# A helical minibinder against a Corallococcus Mrr domain protein

The starting design is an 85-residue minibinder whose three helices rest against a largely helical surface. Its target is a restriction endonuclease type IV Mrr domain-containing protein from Corallococcus, possibly represented here by a single domain.

Target sequence: MTVQSVTASTAILYTQLLWCELGNEPIPAIPAGMDIFDLLSSEDVEDVIFVFLQTQGWIVRPSRRRRETIAYEFTMAHPDGREAVVQVKTGQTKVDLSAMPDTVDVAFAFQPRGLVTGTNVKACIVQPERIMTFMKTSRRLLPGTVQTWLDAVSLLESRHK

Starting binder sequence: GDDDDDDKGKKKKKLIKALKRLKDARKDFKKLVKLDWDDMDEDEREDALVKLGRAYVILTLAAIDFLEAGGDEKEMMKMLKKILQ

Modelled complex:
Amino acid sequence: MTVQSVTASTAILYTQLLWCELGNEPIPAIPAGMDIFDLLSSEDVEDVIFVFLQTQGWIVRPSRRRRETIAYEFTMAHPDGREAVVQVKTGQTKVDLSAMPDTVDVAFAFQPRGLVTGTNVKACIVQPERIMTFMKTSRRLLPGTVQTWLDAVSLLESRHK
Amino acid sequence: GDDDDDDKGKKKKKLIKALKRLKDARKDFKKLVKLDWDDMDEDEREDALVKLGRAYVILTLAAIDFLEAGGDEKEMMKMLKKILQ
């Protein structure tokens, strides 16, 4: 047992005790039902999806100025001539597939909690499991903040119960 | 200076940064604890619970960083207990 291992376990114990004193059920270091998609900012999740789709051959069309407002839908193109739109929502915000364009070749949607409504014949719902695998296998492509969160989650999970 | 003087300065800066991070995390977490939970509808409550869980994780990580930076365990415990007050 290392000094770092003891200090991490001590900190986790005290925050768990605090959580219980607030009237909550005892929990692991990460509350049940939460995962990295709840810990990342919405902007970080968008960036992960952006990088993922680029590894699949899609190329972003918007200018550098448009990246500063990426809370909106991304437009992408593929070398094979296809066009796509991308919608990423996190937390309790739903993706409404019916509101997405059907004039493109693919309408990518990502909502890690599965909060997706409506229909769209062009829809491609990106699965959270696929993105989790991508983050594990392509770590060096990810923004620094995402890498930091992956490390934090790994640390907390190693101290689970 | 000597080989150890630069390390003392780096350790002190790391501790001061970790203390600020811990204090900020405590403030954010306490703010969420003190929301008017009884007046929330189901959607508001679900959103607030996610935020509270995230703030809890951030608080835990800040506490770890504080202790690893050489922070005093008794000081940390006192700061965490202030959330209950």

Binder helix 2 runs along the interface, with R54 hydrogen bonding to the backbone of target L39. Its V57, I58 and L61 gather around target W149, while T60, I64 and L67 follow the target helix from T15 toward T7. Binder helix 1 brings F29 and V33 to the patch around target W19 and L22, and helix 3 covers target Y14 and L18.

All structures and effects on binding described here come from computational prediction, not from measurement. Each variant is built from and compared with the best design so far, called the reference, and changes always refer to the binder.

## The middle of helix 2

The first variant, G53→N, R54→M and L61→E, is predicted to destabilize the complex. It cannot be placed reliably on the target, so only the old contacts offer clues. Binder G53 lies near target P31 and M34, R54 bonds to the target backbone, and L61 sits among target W149, A152 and L156. Methionine lacks arginine's side-chain hydrogen bond donors, and glutamate brings charge to a nonpolar patch; either could be costly.

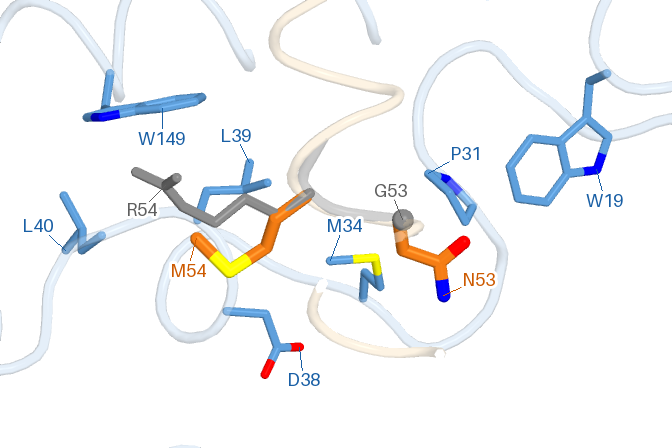
R54→M and G53→N overlaid on the reference pose near target M34, D38 and L39, with old side chains gray, new ones orange and target residues blue. Dashes in these pictures mark polar contacts in a single prediction; a bond that most other predictions lack is treated as absent in the text.

Combining V33→M, T60→V, L61→Y and L67→N gives a poorer predicted binder, with an uncertain placement. Valine lacks the hydroxyl that binder T60 can offer target T15, and asparagine is more polar than the leucine lying against target T7, T10 and A11. The larger methionine and tyrosine might also crowd target L22 and W149, respectively.

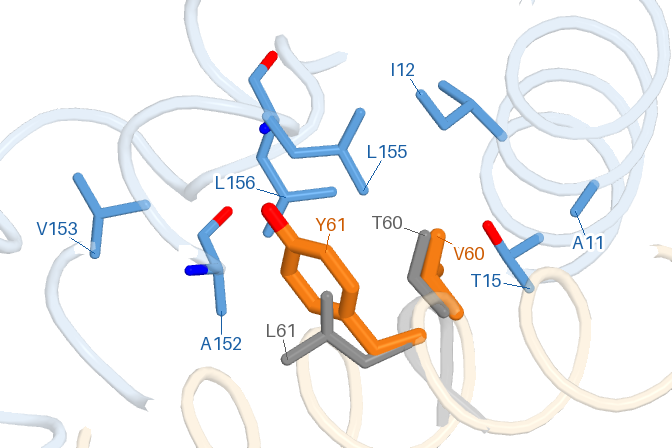
L61→Y and T60→V overlaid on the reference pose, with target I12, T15, A152 and L156.

With D47→Y, L61→P and E68→S, the modelled interaction gets weaker. No dependable arrangement emerges. Binder D47 only grazes target Q92, as E68 does target Q4 and T7. Proline is therefore the likeliest suspect, since it replaces a well-packed leucine and tends to disrupt helices.

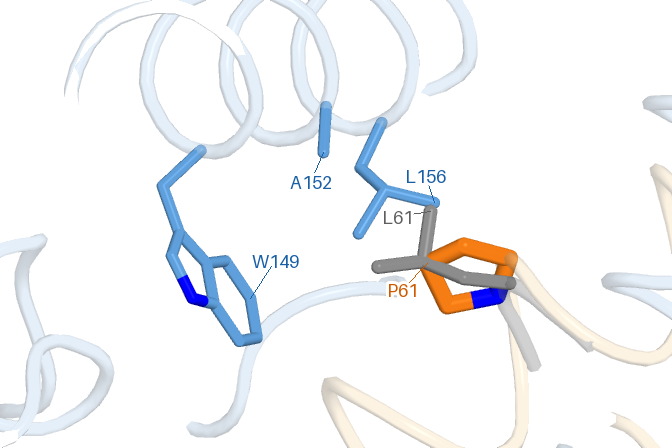
L61→P overlaid on the reference pose beside target W149, A152 and L156.

## Helix 1 and the start of helix 2

The pair L32→M and L49→K is predicted to bind far more tightly and becomes the reference. Neither position, in helices 1 and 2 respectively, touches the target consistently before or after. Elsewhere, binder Y56 gains a hydrogen bond to the backbone of target Q16, and binder V57 loses contact with target I30. The helices may settle differently, but the contacts do not explain so large a gain.

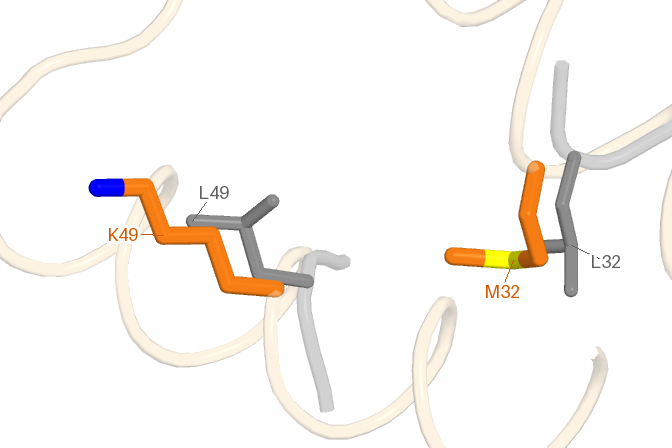
L32→M and L49→K, with no target residue close enough to draw.

A variant carrying F29→W, V50→E and E73→I underperforms badly in silico. Its position on the target is unresolved, and each change carries a risk. Tryptophan may be too large for the place binder F29 fills against target W19 and L22. Glutamate at 50 would put negative charge beside target D38, and isoleucine cannot keep binder E73's hydrogen bond to target Y14.

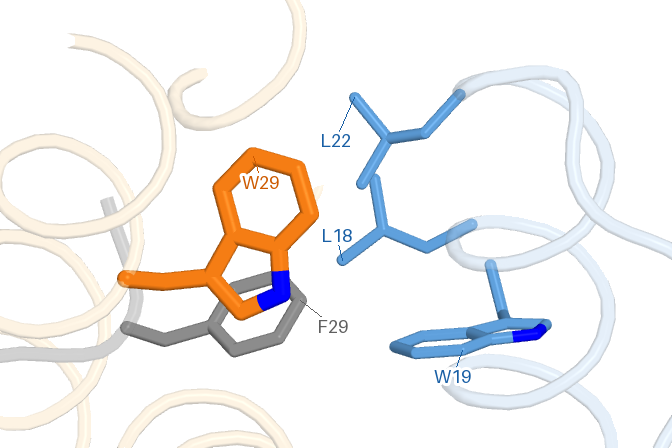
F29→W overlaid on the reference pose next to target L18, W19 and L22.

Together, L19→F, E46→D and G53→R are predicted to stabilize the complex, and all three are carried forward. Where glycine only skimmed the surface, binder R53 lies against target W19, M34 and D38 and hydrogen bonds to the D38 backbone. Binder F19 has no steady target contact, and D46 only brushes target G91 and T93. Arginine's reach thus seems the best explanation, although it is not tested alone. Nearby contacts also shift, with binder V33 reaching target I27, and binder W37 and K49 reaching target P28.

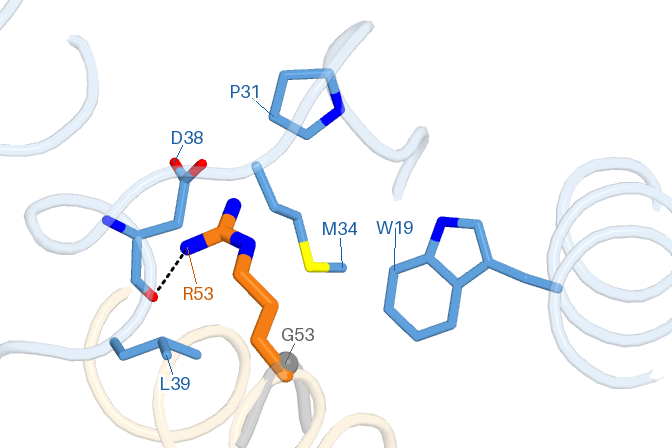
G53→R among target W19, M34 and D38, with the old binder overlaid on the new pose.

Adding K8→E and L52→Y leaves predicted binding about the same, so the reference stays. Binder position 8 has no steady partner on the target. Binder Y52 keeps leucine's contact with target W19 and adds a hydrogen bond to target N24. The recently gained contacts with target I27 and P28 disappear, however, and binder R53 comes near the like-charged target R113, which may offset the new bond.

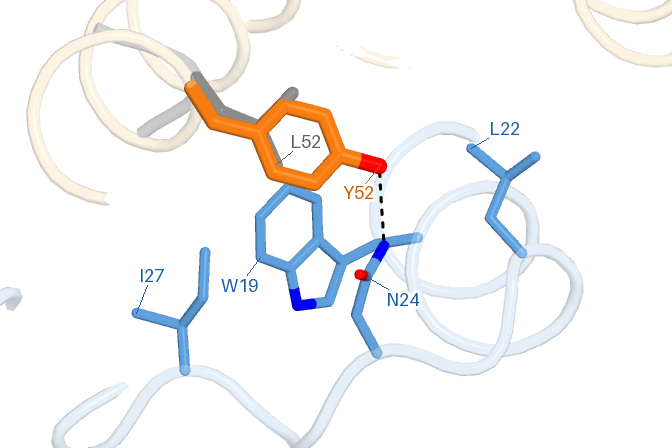
L52→Y with target W19, L22, N24 and I27.

## The binder loop, helix 3 and the site around target L39

The changes W37→Y, R54→I, A63→G and M76→L make a much poorer predicted binder. No trustworthy complex is obtained. In the reference, binder R54 lies against target L39 and W149, bonds to the L39 backbone and forms a salt bridge with target D44. Isoleucine could supply only the nonpolar part of that role. Glycine may also loosen helix 2, while the changes at 37 and 76 alter side chains resting on target P28 and Y14, respectively.

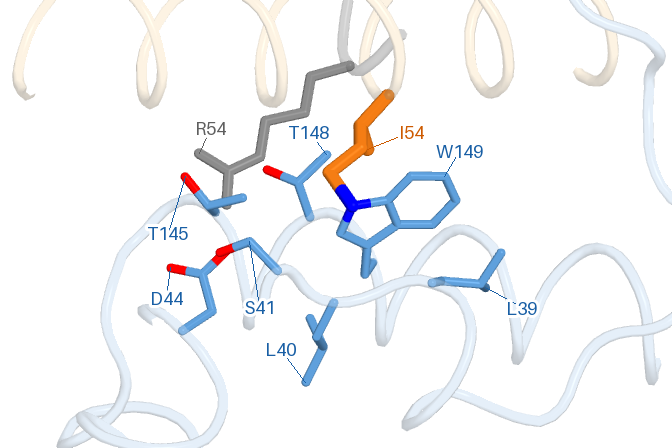
R54→I with target L39, D44 and W149.

With W37→F, M77→E and L84→F, the modelled interaction is essentially unchanged, and none is kept. Binder loop position 37 loses its hold on target I27 and P28. In helix 3, E77 still meets target Y14, and F84 covers target L18, E21 and L22 as leucine did. These positions appear tolerant, though opposing effects could cancel.

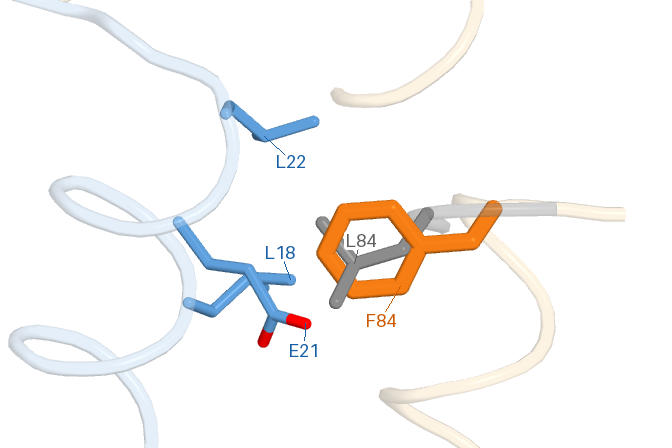
L84→F with target L18, E21 and L22.

R54→Y with M76→F is predicted to destabilize the complex severely. The new contacts cannot be read with confidence. Tyrosine is large and can hydrogen bond, but it has no positive charge for target D44. A rigid ring at binder position 76 may also fit against target Y14 less easily than flexible methionine.

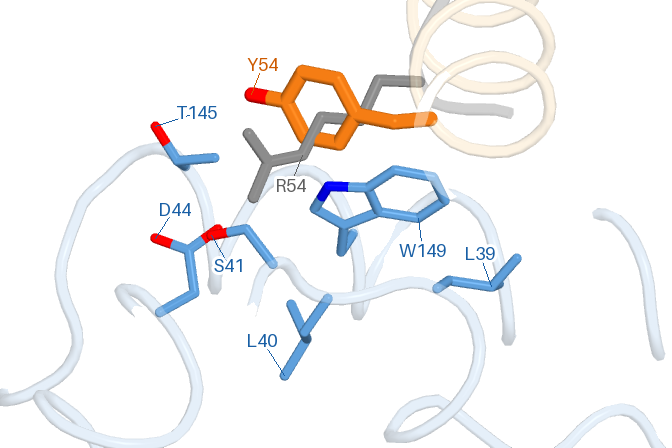
R54→Y with target L39, S41, D44 and W149.

The variant with K49→Q and R54→S is predicted to bind far more weakly. It too lacks a reliable placement. Binder K49 touches target P28 in the reference, but that contact has vanished in other variants without a net penalty. The more plausible cause is serine, which is too short and has no charge to stand in for arginine between target L39, D44 and W149.

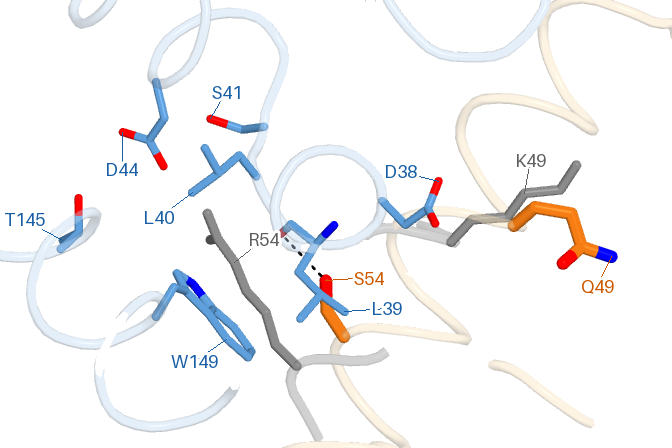
R54→S and K49→Q with target D38, L39, D44 and W149.

## The target helix from W149 to R159

After L61→K and D65→S, the modelled interaction gets much weaker. The binder finds no convincing position. In the reference, its L61 rests on target L155 and L156, and its D65 pairs with target R159. The changes remove that acid and bring positive charge to a nonpolar patch near the arginine. Glutamate, tyrosine, proline and lysine at 61 all appear in poorer predicted binders, suggesting that leucine's shape and nonpolarity both matter, although other changes always accompany them.

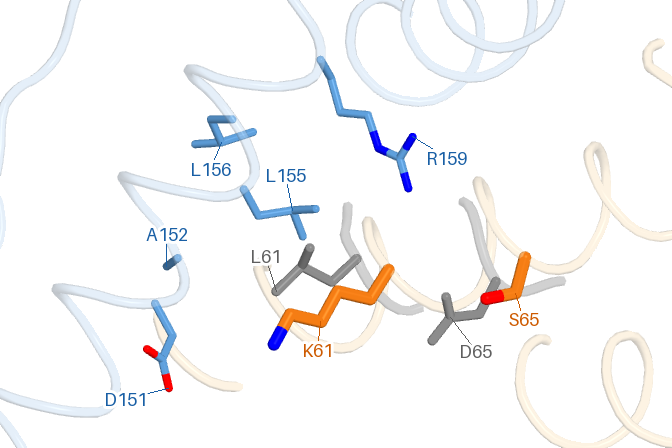
L61→K and D65→S with target L155, L156 and R159.

The combination V57→K, I58→K and E68→D falls far behind in silico, and its geometry is uncertain. Binder V57 and I58 both lean on target W149, with V57 also touching target L39 and L156. Burying lysines there would probably strip their charges of water with little in return. The shorter aspartate may also struggle to keep binder E68's salt bridge to target R159.

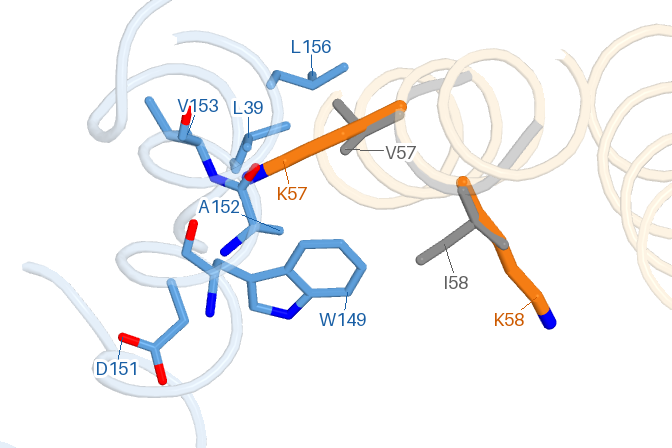
V57→K and I58→K overlaid on the reference pose near target L39, W149 and L156.

## The target surface from T7 to N24

A variant with G1→H, L52→Y, M77→V and I83→V outperforms the reference in silico and replaces it. Binder Y52 again touches target W19 and hydrogen bonds to target N24. Binder V77 stays against target Y14, V83 meets target L22 as well as L18, and H1 makes no lasting contact. Binder F29 and M76 also pick up target L18 and A11, respectively. Because Y52 brought no net gain alongside K8→E, repacking of helix 3 may contribute, but no single change can take the credit.

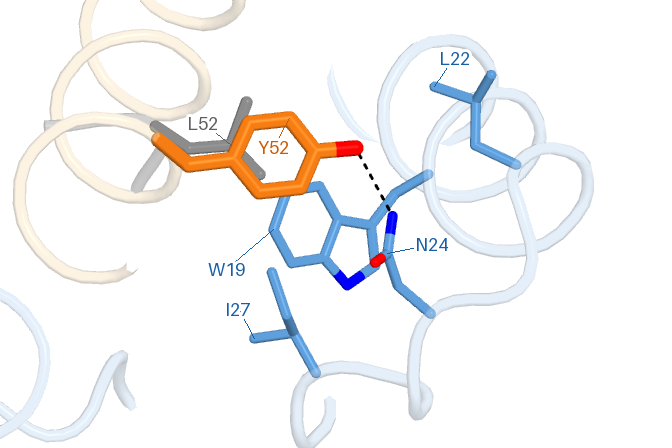
L52→Y beside target W19, L22, N24 and I27.

Introducing I58→V, L67→Q and E73→Q yields a poorer predicted binder. Binder V58 still touches target W149. Binder Q67 gains a hydrogen bond to the backbone of target A11 but gives up leucine's packing on target T10 and A11. Binder Q73 remains against target T10 and Y14 but loses the hydrogen bond to Y14, perhaps because an amide is a weaker acceptor than a carboxylate. The new bond apparently does not repay these losses.

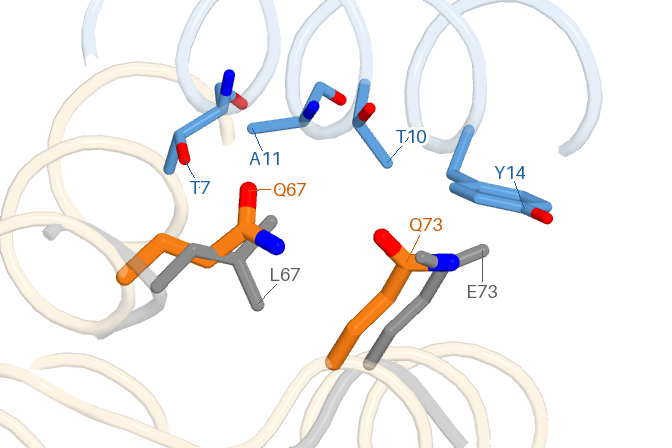
L67→Q and E73→Q with target T7, T10, A11 and Y14.

With F29→D and E73→H, the design is predicted to bind more weakly. Small, charged aspartate leaves the patch of target L18, W19 and L22 that phenylalanine covered. Binder F19 and L22 take up part of that surface, evidently without compensating fully. Binder H73 keeps its neighbours but not the hydrogen bond to target Y14. Binder V33 also loses target L22, and binder Y52 loses target N24.

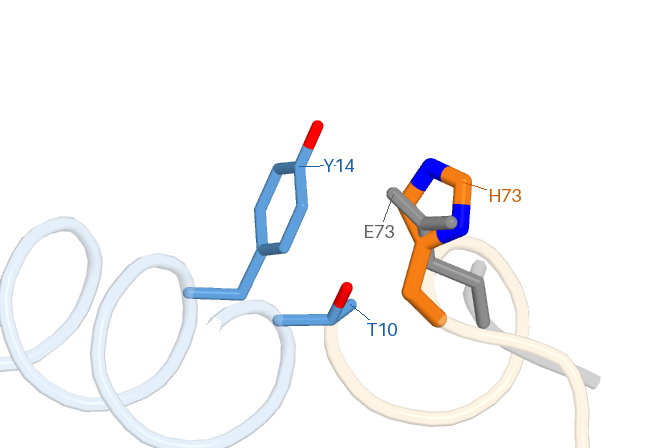
E73→H with target T10 and Y14.

## The interface as a whole

The best design carries G1→H, L19→F, L32→M, E46→D, L49→K, L52→Y, G53→R, M77→V and I83→V. It is predicted to bind far more tightly than the start, through a confidently modelled interface.

Final binder sequence: HDDDDDDKGKKKKKLIKAFKRLKDARKDFKKMVKLDWDDMDEDERDDAKVKYRRAYVILTLAAIDFLEAGGDEKEMVKMLKKVLQ

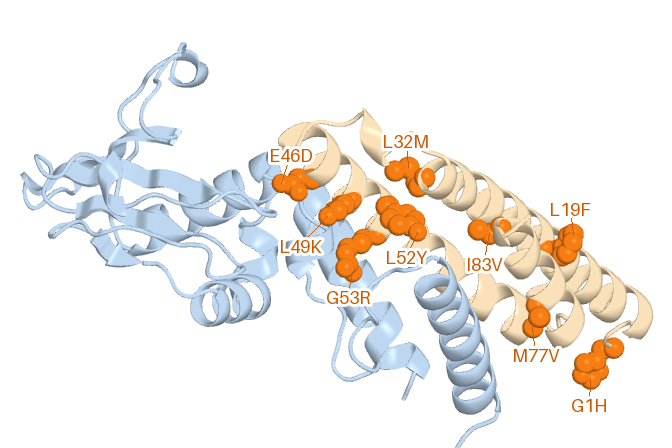
The final complex, with the target pale blue, the binder pale orange and side chains that differ from the start as orange spheres.

The predictions favor a nonpolar stripe on binder helix 2, with V57, I58 and L61 against the target patch of W149, L155 and L156, and I64 and L67 around target A11. Binder F29 supplies an aromatic ring for target L18, W19 and L22, while nonpolar residues of helix 3 cover target Y14 and L18. Binder positions 37, 77 and 84 appear more permissive, and positions without direct contacts, as 32 and 49 were when changed, can still matter.

Around this core, the models favor polar side chains with specific partners. Binder R54 has the strongest support, reaching target D44 and the L39 backbone, and R53 suits the area of target W19 and D38. The best design also pairs binder Y56 and T60 with target T15, Y52 with target N24, E73 with target Y14, and D65 and E68 with target R159.

Since the changes come in groups, these preferences are inferences. The predictions argue against replacing binder R54 or E73, putting charge at 29, 57, 58 or 61, making 67 polar, or introducing proline or glycine into the middle of helix 2.